Mutations at a Nanobody Interface with a Winged Helix-Turn-Helix Regulator

A phenylalanine, placed in a helix immediately after an arginine, was the most distinctive residue of the site studied here. The target was a winged helix-turn-helix transcriptional regulator from Alphaproteobacteria, possibly a single domain of it, and the binder was a nanobody. All structures and binding outcomes described here were predicted by computation, and none came from an assay.

Target sequence: MTPKGVKAAEIASRIVAAVPDEKEFALLRKSWTVPILALTATPQRFSGIRSDLTTITDRALSASLVRLEEREWIKRDINMSERQPFPTYCAANTGIQINHAIDLRA

Starting nanobody: QVQLQESGGGLVQAGGSLRLSCAASGQTFRIVVMGWFRQAPGKEREFVALIDLVLDTPYYADSVQGRFTISRDNAETTVYLQMNSLKPEDTAVYYCAAEDSYSYSRSGRYDYWGQGTQVTVSS

Folding the sequences together gives this model.
Amino acid sequence: MTPKGVKAAEIASRIVAAVPDEKEFALLRKSWTVPILALTATPQRFSGIRSDLTTITDRALSASLVRLEEREWIKRDINMSERQPFPTYCAANTGIQINHAIDLRA
Amino acid sequence: QVQLQESGGGLVQAGGSLRLSCAASGQTFRIVVMGWFRQAPGKEREFVALIDLVLDTPYYADSVQGRFTISRDNAETTVYLQMNSLKPEDTAVYYCAAEDSYSYSRSGRYDYWGQGTQVTVSS
């Protein structure tokens, strides 16, 4: 019995169920998609995501956010703090489903 | 390091227009957001407009929506604020601000600020 193998299969199955379209599955396979979605269960600044994914480049993060936003797997909102509004990124739609699948891995 | 320099301020009559510029220099490839804030005498600094350089998307304060337009120069890290239909209430020092991609702050603070440019709208 391999609890690690069973757990990985469960997570993969939940992720596949969350992504109903084969075309969308290509985005899931991009190397930074899952890490970014895992970090954006709550709204995050660009610089926060970059800091938490220490090996990602600005170019890779920018390209990933553009692709994810185009598919509405993330949404960009403005944090309307009292003094200094700023953009944030947060998992949305299918991206929320994938995030939930990752979080149940424990 | 990044330095921001505003220009284009001045005196204009109500109903007039001005265009502000904010030129960034230094390690500008790290800039992911640029925006404009303003401070009138005796008032707190307030948000005017920002542009998310990653998604190329502008946002505006309600008080300027439809009158002001933020844009950028694709060739240089320069952001513009086109201010139309100016009102005396728009009189303020206008500041440019920018977010560095390497910022560790989660408090919503911008990393770089210009020195400001005065806009005065007479009635």

Numbering runs sequentially along each chain and follows no antibody scheme. Mutated residues always belong to the nanobody, and the partners they touched belong to the target. Each mutant was built on the running best, initially the starting design, and compared with it.

1. Three CDR3 mutations were combined: aspartate 100 to serine, glycine 108 to lysine and arginine 109 to tyrosine. The first two residues had grazed the target, while Arg109 made a backbone hydrogen bond to its Arg45. The mutant was predicted to boost binding and became the running best. Tyr109 packed against Arg45, Glu82 and Phe86, and the nanobody's Ser103 and Ser105 gained hydrogen bonds to Arg45. Removing a positive charge near that arginine may have helped, although the mutations were not separated.

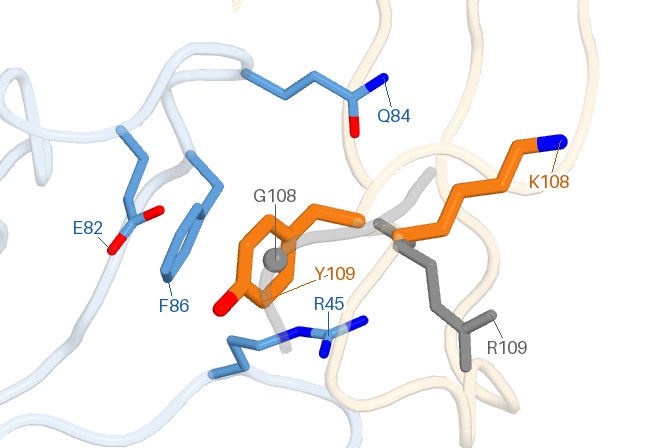
Arginine 109 to tyrosine and glycine 108 to lysine, with old side chains gray, new ones orange and the target's Arg45, Glu82, Gln84 and Phe86 blue. These views use one predicted model apiece and draw its polar contacts as dashes; the discussion ignores those that don't recur across predictions.

2. Glutamate 99 to leucine and tyrosine 109 to aspartate replaced a salt bridge to Arg45 and a ring lying against Arg45, Glu82 and Phe86. The prediction was severely damaging, and the mutant was discarded. No reliable pose emerged, so repulsion between Asp109 and the target's Glu82 remained only a conjecture.

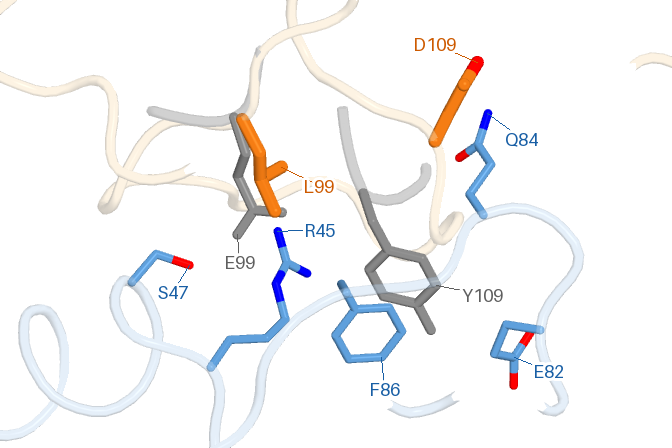
Tyrosine 109 to aspartate and glutamate 99 to leucine, overlaid on the earlier pose near the target's Arg45, Glu82 and Phe86.

3. The next mutant carried valine 54 to leucine and tyrosine 59 to glutamate in CDR2, with tyrosine 110 to methionine in CDR3. Val54 had nestled against Phe46, Ser62 and Leu65, Tyr59 against Arg76 and Ile78, and Tyr110 against Gln84 while hydrogen-bonding to the Pro85 backbone. Predicted binding diminished sharply, and nothing was kept. The complex could not be modelled with confidence, perhaps because separate contact patches were disturbed at once.

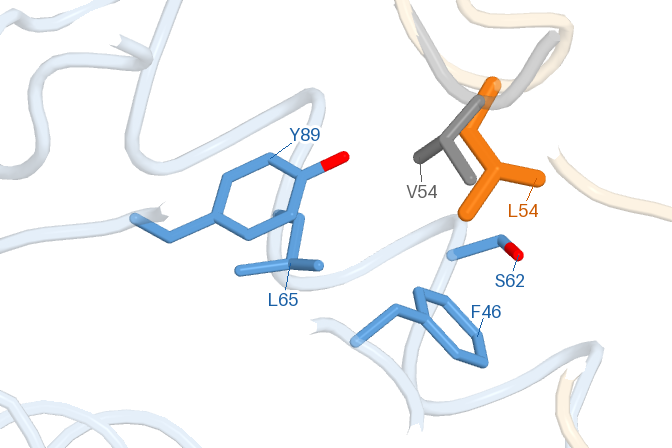
Valine 54 to leucine, overlaid on the earlier pose among the target's Phe46, Ser62, Leu65 and Tyr89.

4. Valine 32 to leucine, in CDR1, accompanied leucine 55 to tyrosine and tyrosine 104 to tryptophan. Val32 had touched Phe46, Leu55 had rested on Val66, Glu69, Arg76 and Tyr89, and Tyr104 had been peripheral. The set was predicted to be damaging and was dropped. Leu32 still reached Phe46, but Tyr55 gave up Val66 and Tyr89 while hydrogen-bonding to Glu69. The nanobody's Asp52 and Val54 also lost contacts, suggesting that the larger ring displaced CDR2.

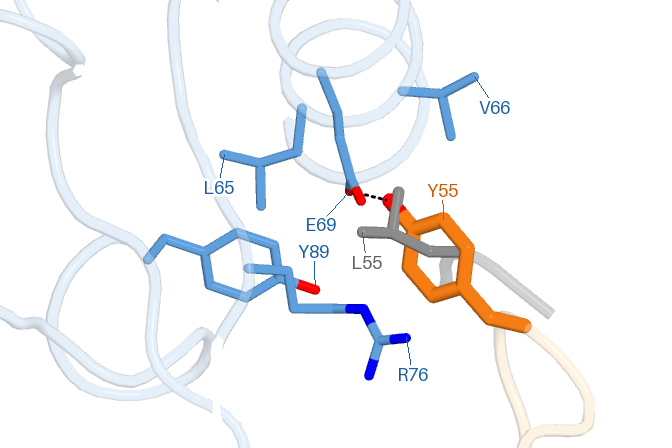
Leucine 55 to tyrosine beside the target's Val66, Glu69, Arg76 and Tyr89.

5. Leucine 50 to alanine was paired with tyrosine 59 to tryptophan. Leu50 had packed on Ile78 and Pro85, and Tyr59 on Arg76 and Ile78. The pair was predicted to diminish binding and was not retained. Trp59 spread across Ile78, Met80 and the Pro85 to Pro87 stretch, but Ala50 made no lasting contact. Added bulk at one position apparently could not replace the leucine's nonpolar packing.

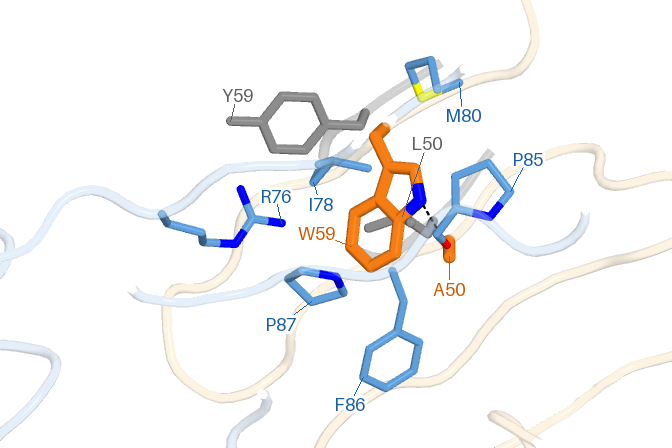
Tyrosine 59 to tryptophan and leucine 50 to alanine, with the target's Arg76, Ile78, Met80 and Pro85.

6. Valine 54 to serine, tyrosine 104 to serine and tyrosine 110 to asparagine introduced small polar groups. Val54 had lain against Phe46, Ser62 and Leu65, Tyr104 had brushed Arg50 and Ser51, and Tyr110 had engaged Gln84 and Pro85. The computed effect was damaging, leaving the running best unchanged. The nanobody adopted a different pose in which the new residues scarcely met the target, probably for lack of nonpolar surface.

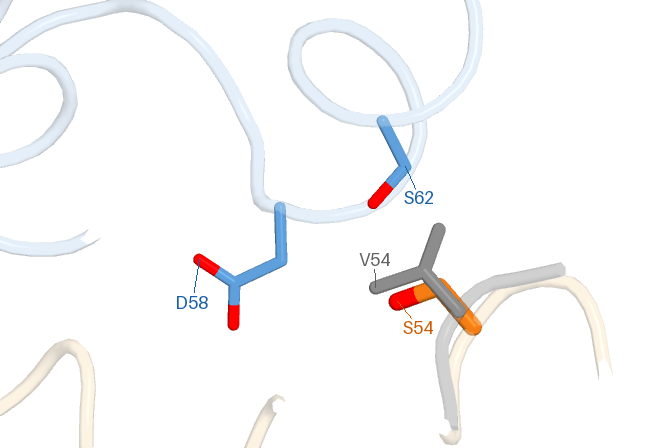
Valine 54 to serine near the target's Asp58 and Ser62, with the old binder superposed on the new pose.

7. Arginine 30 to proline removed a CDR1 salt bridge to Asp58, and tyrosine 102 to asparagine removed a ring packed on Arg50. This mutant was predicted to be advantageous and became the running best. Pro30 rested on Asp58, Asn102 made only light contact, and the nanobody's Phe29 now packed on Arg50. The smaller side chains may have let CDR1 settle closer.

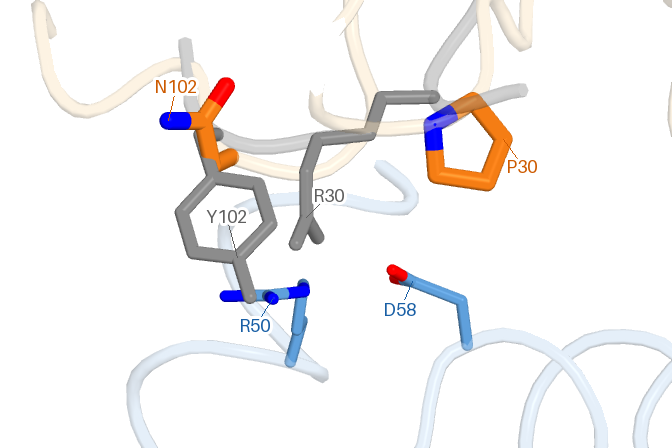
Tyrosine 102 to asparagine and arginine 30 to proline beside the target's Arg50 and Asp58.

8. Valine 33 to isoleucine, aspartate 52 to glutamate and serine 100 to glycine followed. Val33 and Asp52 had both touched Pro87, Asp52 also hydrogen-bonded to Tyr89, and Ser100 grazed Ser47. A large loss of binding was predicted, and the mutant was rejected. Glu52 kept those contacts and formed a salt bridge with Arg76, but Ile33 only skimmed Pro87, and the nanobody's Leu50 left Ile78 and Pro85. The longer side chains may have pried the surfaces apart.

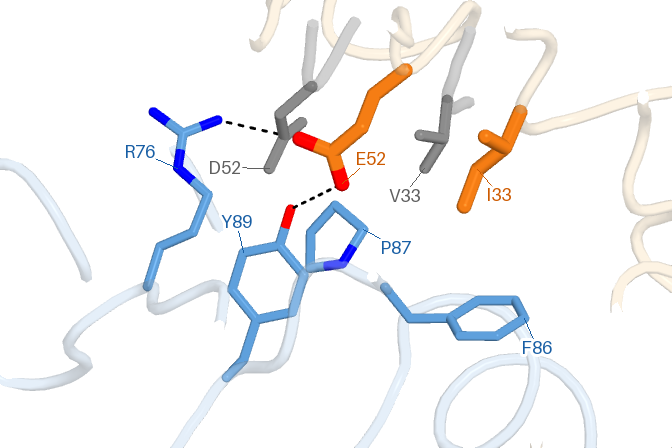
Aspartate 52 to glutamate and valine 33 to isoleucine near the target's Arg76, Phe86, Pro87 and Tyr89.

9. Proline 30 to tyrosine, leucine 50 to threonine and leucine 55 to arginine altered residues packed, respectively, on Asp58, on Ile78 and nearby prolines, and on Val66, Glu69, Arg76 and Tyr89. They were predicted to be highly damaging and were set aside. Tyr30 and Thr50 made little or no contact, and Arg55 held only a salt bridge to Glu69. Charge pairing seemed a poor substitute for the buried surface of two leucines.

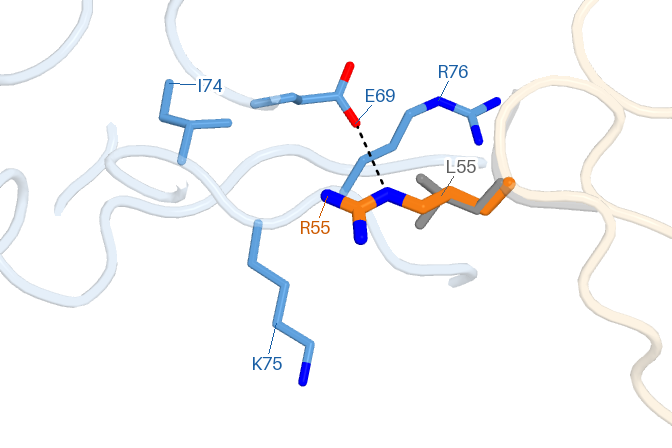
Leucine 55 to arginine near the target's Glu69 and Arg76, with the old binder superposed on the new pose.

10. Asparagine 102 to aspartate and tyrosine 109 to arginine changed a residue grazing Ser47 and Arg50 and another packed on Phe86. Binding was predicted to diminish, so neither was kept. Asp102 remained marginal. Arg109 formed a salt bridge with Glu82 but lay close to the target's Arg45, where like charges probably repelled.

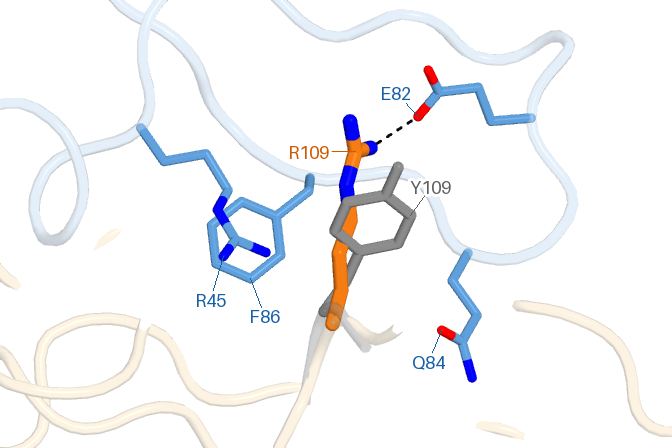
Tyrosine 109 to arginine among the target's Arg45, Glu82, Gln84 and Phe86.

11. Tyrosine 109 to histidine was combined with tyrosine 110 to histidine. Both rings had touched Phe86, and Tyr110 also engaged Gln84 and the Pro85 backbone. The mutant was predicted to be damaging and went no further. His109 hydrogen-bonded to Arg45, whereas His110 had no stable partner, plausibly being too short to reach the backbone as tyrosine had.

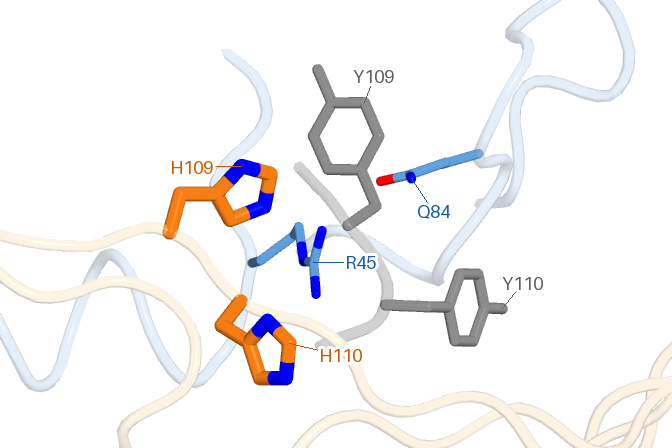
Tyrosine 109 to histidine and tyrosine 110 to histidine near the target's Arg45 and Gln84, with the old binder superposed on the new pose.

12. Tyrosine 59 to alanine and glutamate 99 to isoleucine removed packing on Ile78 and Met80 and the salt bridge to Arg45. Together they were predicted to boost binding, giving a new running best. Ile99 packed on Arg45 and Phe86, the nanobody's framework Phe47 reached Met80, and its Asp52 and Thr57 engaged Arg76. The small alanine may have admitted a closer fit. Since leucine at 99 had appeared in a damaging pair, hydrophobicity there was no guarantee.

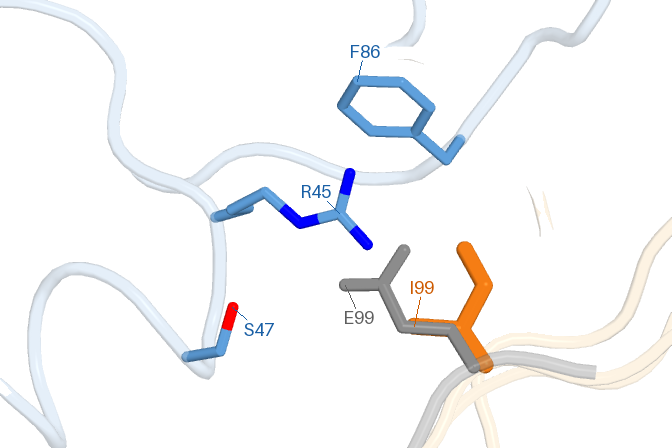
Glutamate 99 to isoleucine beside the target's Arg45, Ser47 and Phe86.

13. Threonine 57 to lysine came with serine 101 to asparagine. Thr57 had hydrogen-bonded to Arg76, while Ser101 touched Phe46 and hydrogen-bonded to Asp58. Predicted binding fell steeply, and the pair was discarded. Asn101 preserved both contacts, but Lys57 traded its hydrogen bonds for packing on Arg76 and a salt bridge to Glu69. The nanobody's Phe29 and Pro30 also lost their partners, hinting that the larger residues tilted it.

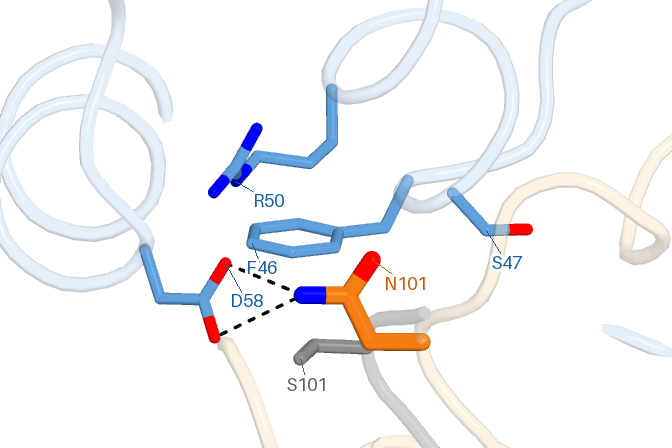
Serine 101 to asparagine with the target's Phe46, Ser47, Arg50 and Asp58.

14. Proline 30 to arginine, valine 33 to threonine and lysine 108 to aspartate affected contacts with Asp58, with Pro87 and, faintly, with the loops around Arg45 and Gln84. They were predicted to be tolerated, without displacing the running best. Arg30 and Thr33 retained their predecessors' packing, and Asp108 hydrogen-bonded to Gln84. Threonine probably fitted because it matches valine in shape, and proline at 30 appeared dispensable.

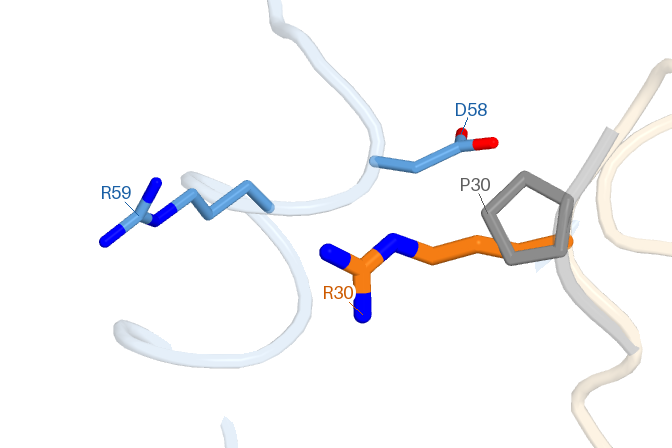
Proline 30 to arginine near the target's Asp58 and Arg59.

15. Valine 54 to phenylalanine and tyrosine 110 to alanine altered the contacts with Phe46, Ser62 and Leu65 and with the Gln84 to Phe86 loop. The mutant was predicted to be severely damaging and was dropped. It yielded no credible pose, and either crowding at 54 or an empty space at 110 could have been responsible.

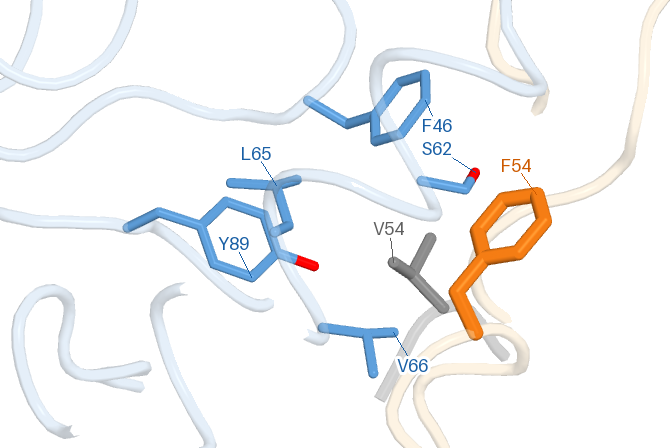
Valine 54 to phenylalanine, overlaid on the earlier pose among the target's Phe46, Ser62 and Leu65.

16. Serine 103 to lysine and tyrosine 109 to proline replaced a residue hydrogen-bonded to Arg45 and Ser47 and one packed on Gln84. Predicted binding was essentially unchanged, and the running best stood. Lys103 kept the backbone bond to Ser47, while Pro109 touched Gln84 and Phe86 and made a backbone bond to Arg45. Main-chain contacts may have made these side chains replaceable.

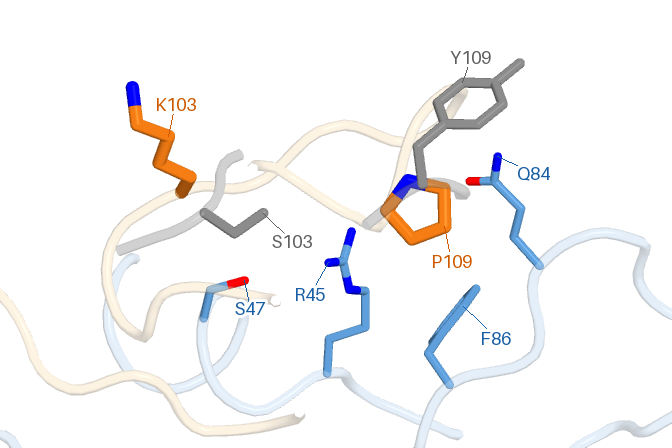
Tyrosine 109 to proline and serine 103 to lysine with the target's Arg45, Ser47, Gln84 and Phe86.

17. Valine 32 to isoleucine slightly enlarged a residue on Phe46, and tyrosine 110 to aspartate removed the ring lying along Gln84, Pro85 and Phe86. The computed loss of binding was large, and neither mutation was adopted. No dependable pose was found. Losing the tyrosine was the likelier cause, though the isoleucine could not be cleared.

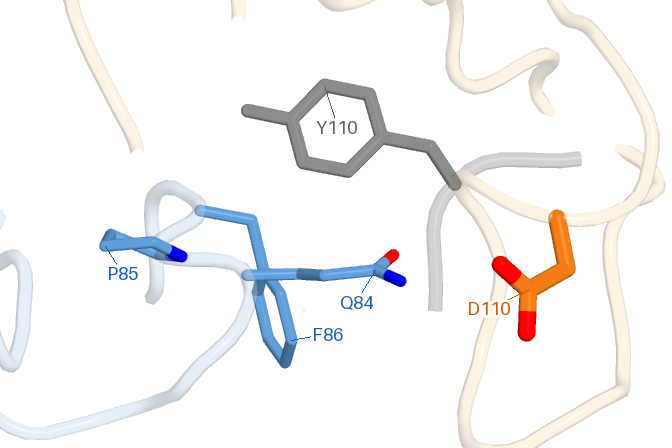
Tyrosine 110 to aspartate, overlaid on the earlier pose beside the target's Gln84, Pro85 and Phe86.

18. Tyrosine 104 to aspartate and tyrosine 109 to glycine removed a ring that grazed Arg45 and Ser47 and another that packed on Gln84. Both losses were predicted to be tolerated, and the running best remained. Asp104 stayed peripheral, and Gly109 made a backbone hydrogen bond to Arg45, suggesting that neither ring was needed in this background.

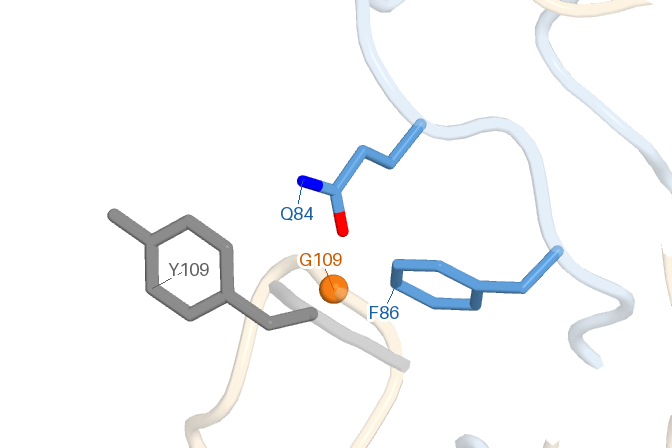
Tyrosine 109 to glycine near the target's Gln84 and Phe86.

The best design overall was mutant 12, which also carried the mutations of mutants 1 and 7. It was predicted to bind far better than the starting nanobody, through a confidently modelled interface.

Final nanobody: QVQLQESGGGLVQAGGSLRLSCAASGQTFPIVVMGWFRQAPGKEREFVALIDLVLDTPAYADSVQGRFTISRDNAETTVYLQMNSLKPEDTAVYYCAAISSNSYSRSKYYDYWGQGTQVTVSS

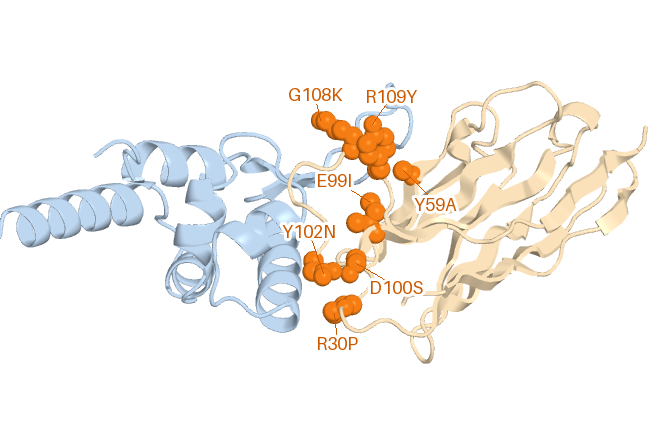
The final complex, with the target pale blue, the nanobody pale orange and side chains differing from the start as orange spheres.

Although mutations were never tested singly, the predictions favored compact nonpolar side chains at the centre of the interface: the nanobody's Val32 and Val54 against the target's Phe46, Leu50 against Ile78 and Pro87, and Leu55 against Val66 and Tyr89. They also favored Tyr110 along the target's Gln84 to Phe86 loop, as every mutant lacking it fared worse. Short polar residues suited the hydrogen-bonding positions, with Asp52 facing the target's Tyr89, Thr57 its Arg76 and Ser101 its Asp58. Isoleucine at nanobody position 99 was favored together with alanine at 59, while 30, 103, 104, 108 and 109 allowed some variety. The predictions argued against enlarging the central residues, trading their packing for salt bridges, or placing a charged side chain at 109, between the target's Arg45 and Glu82.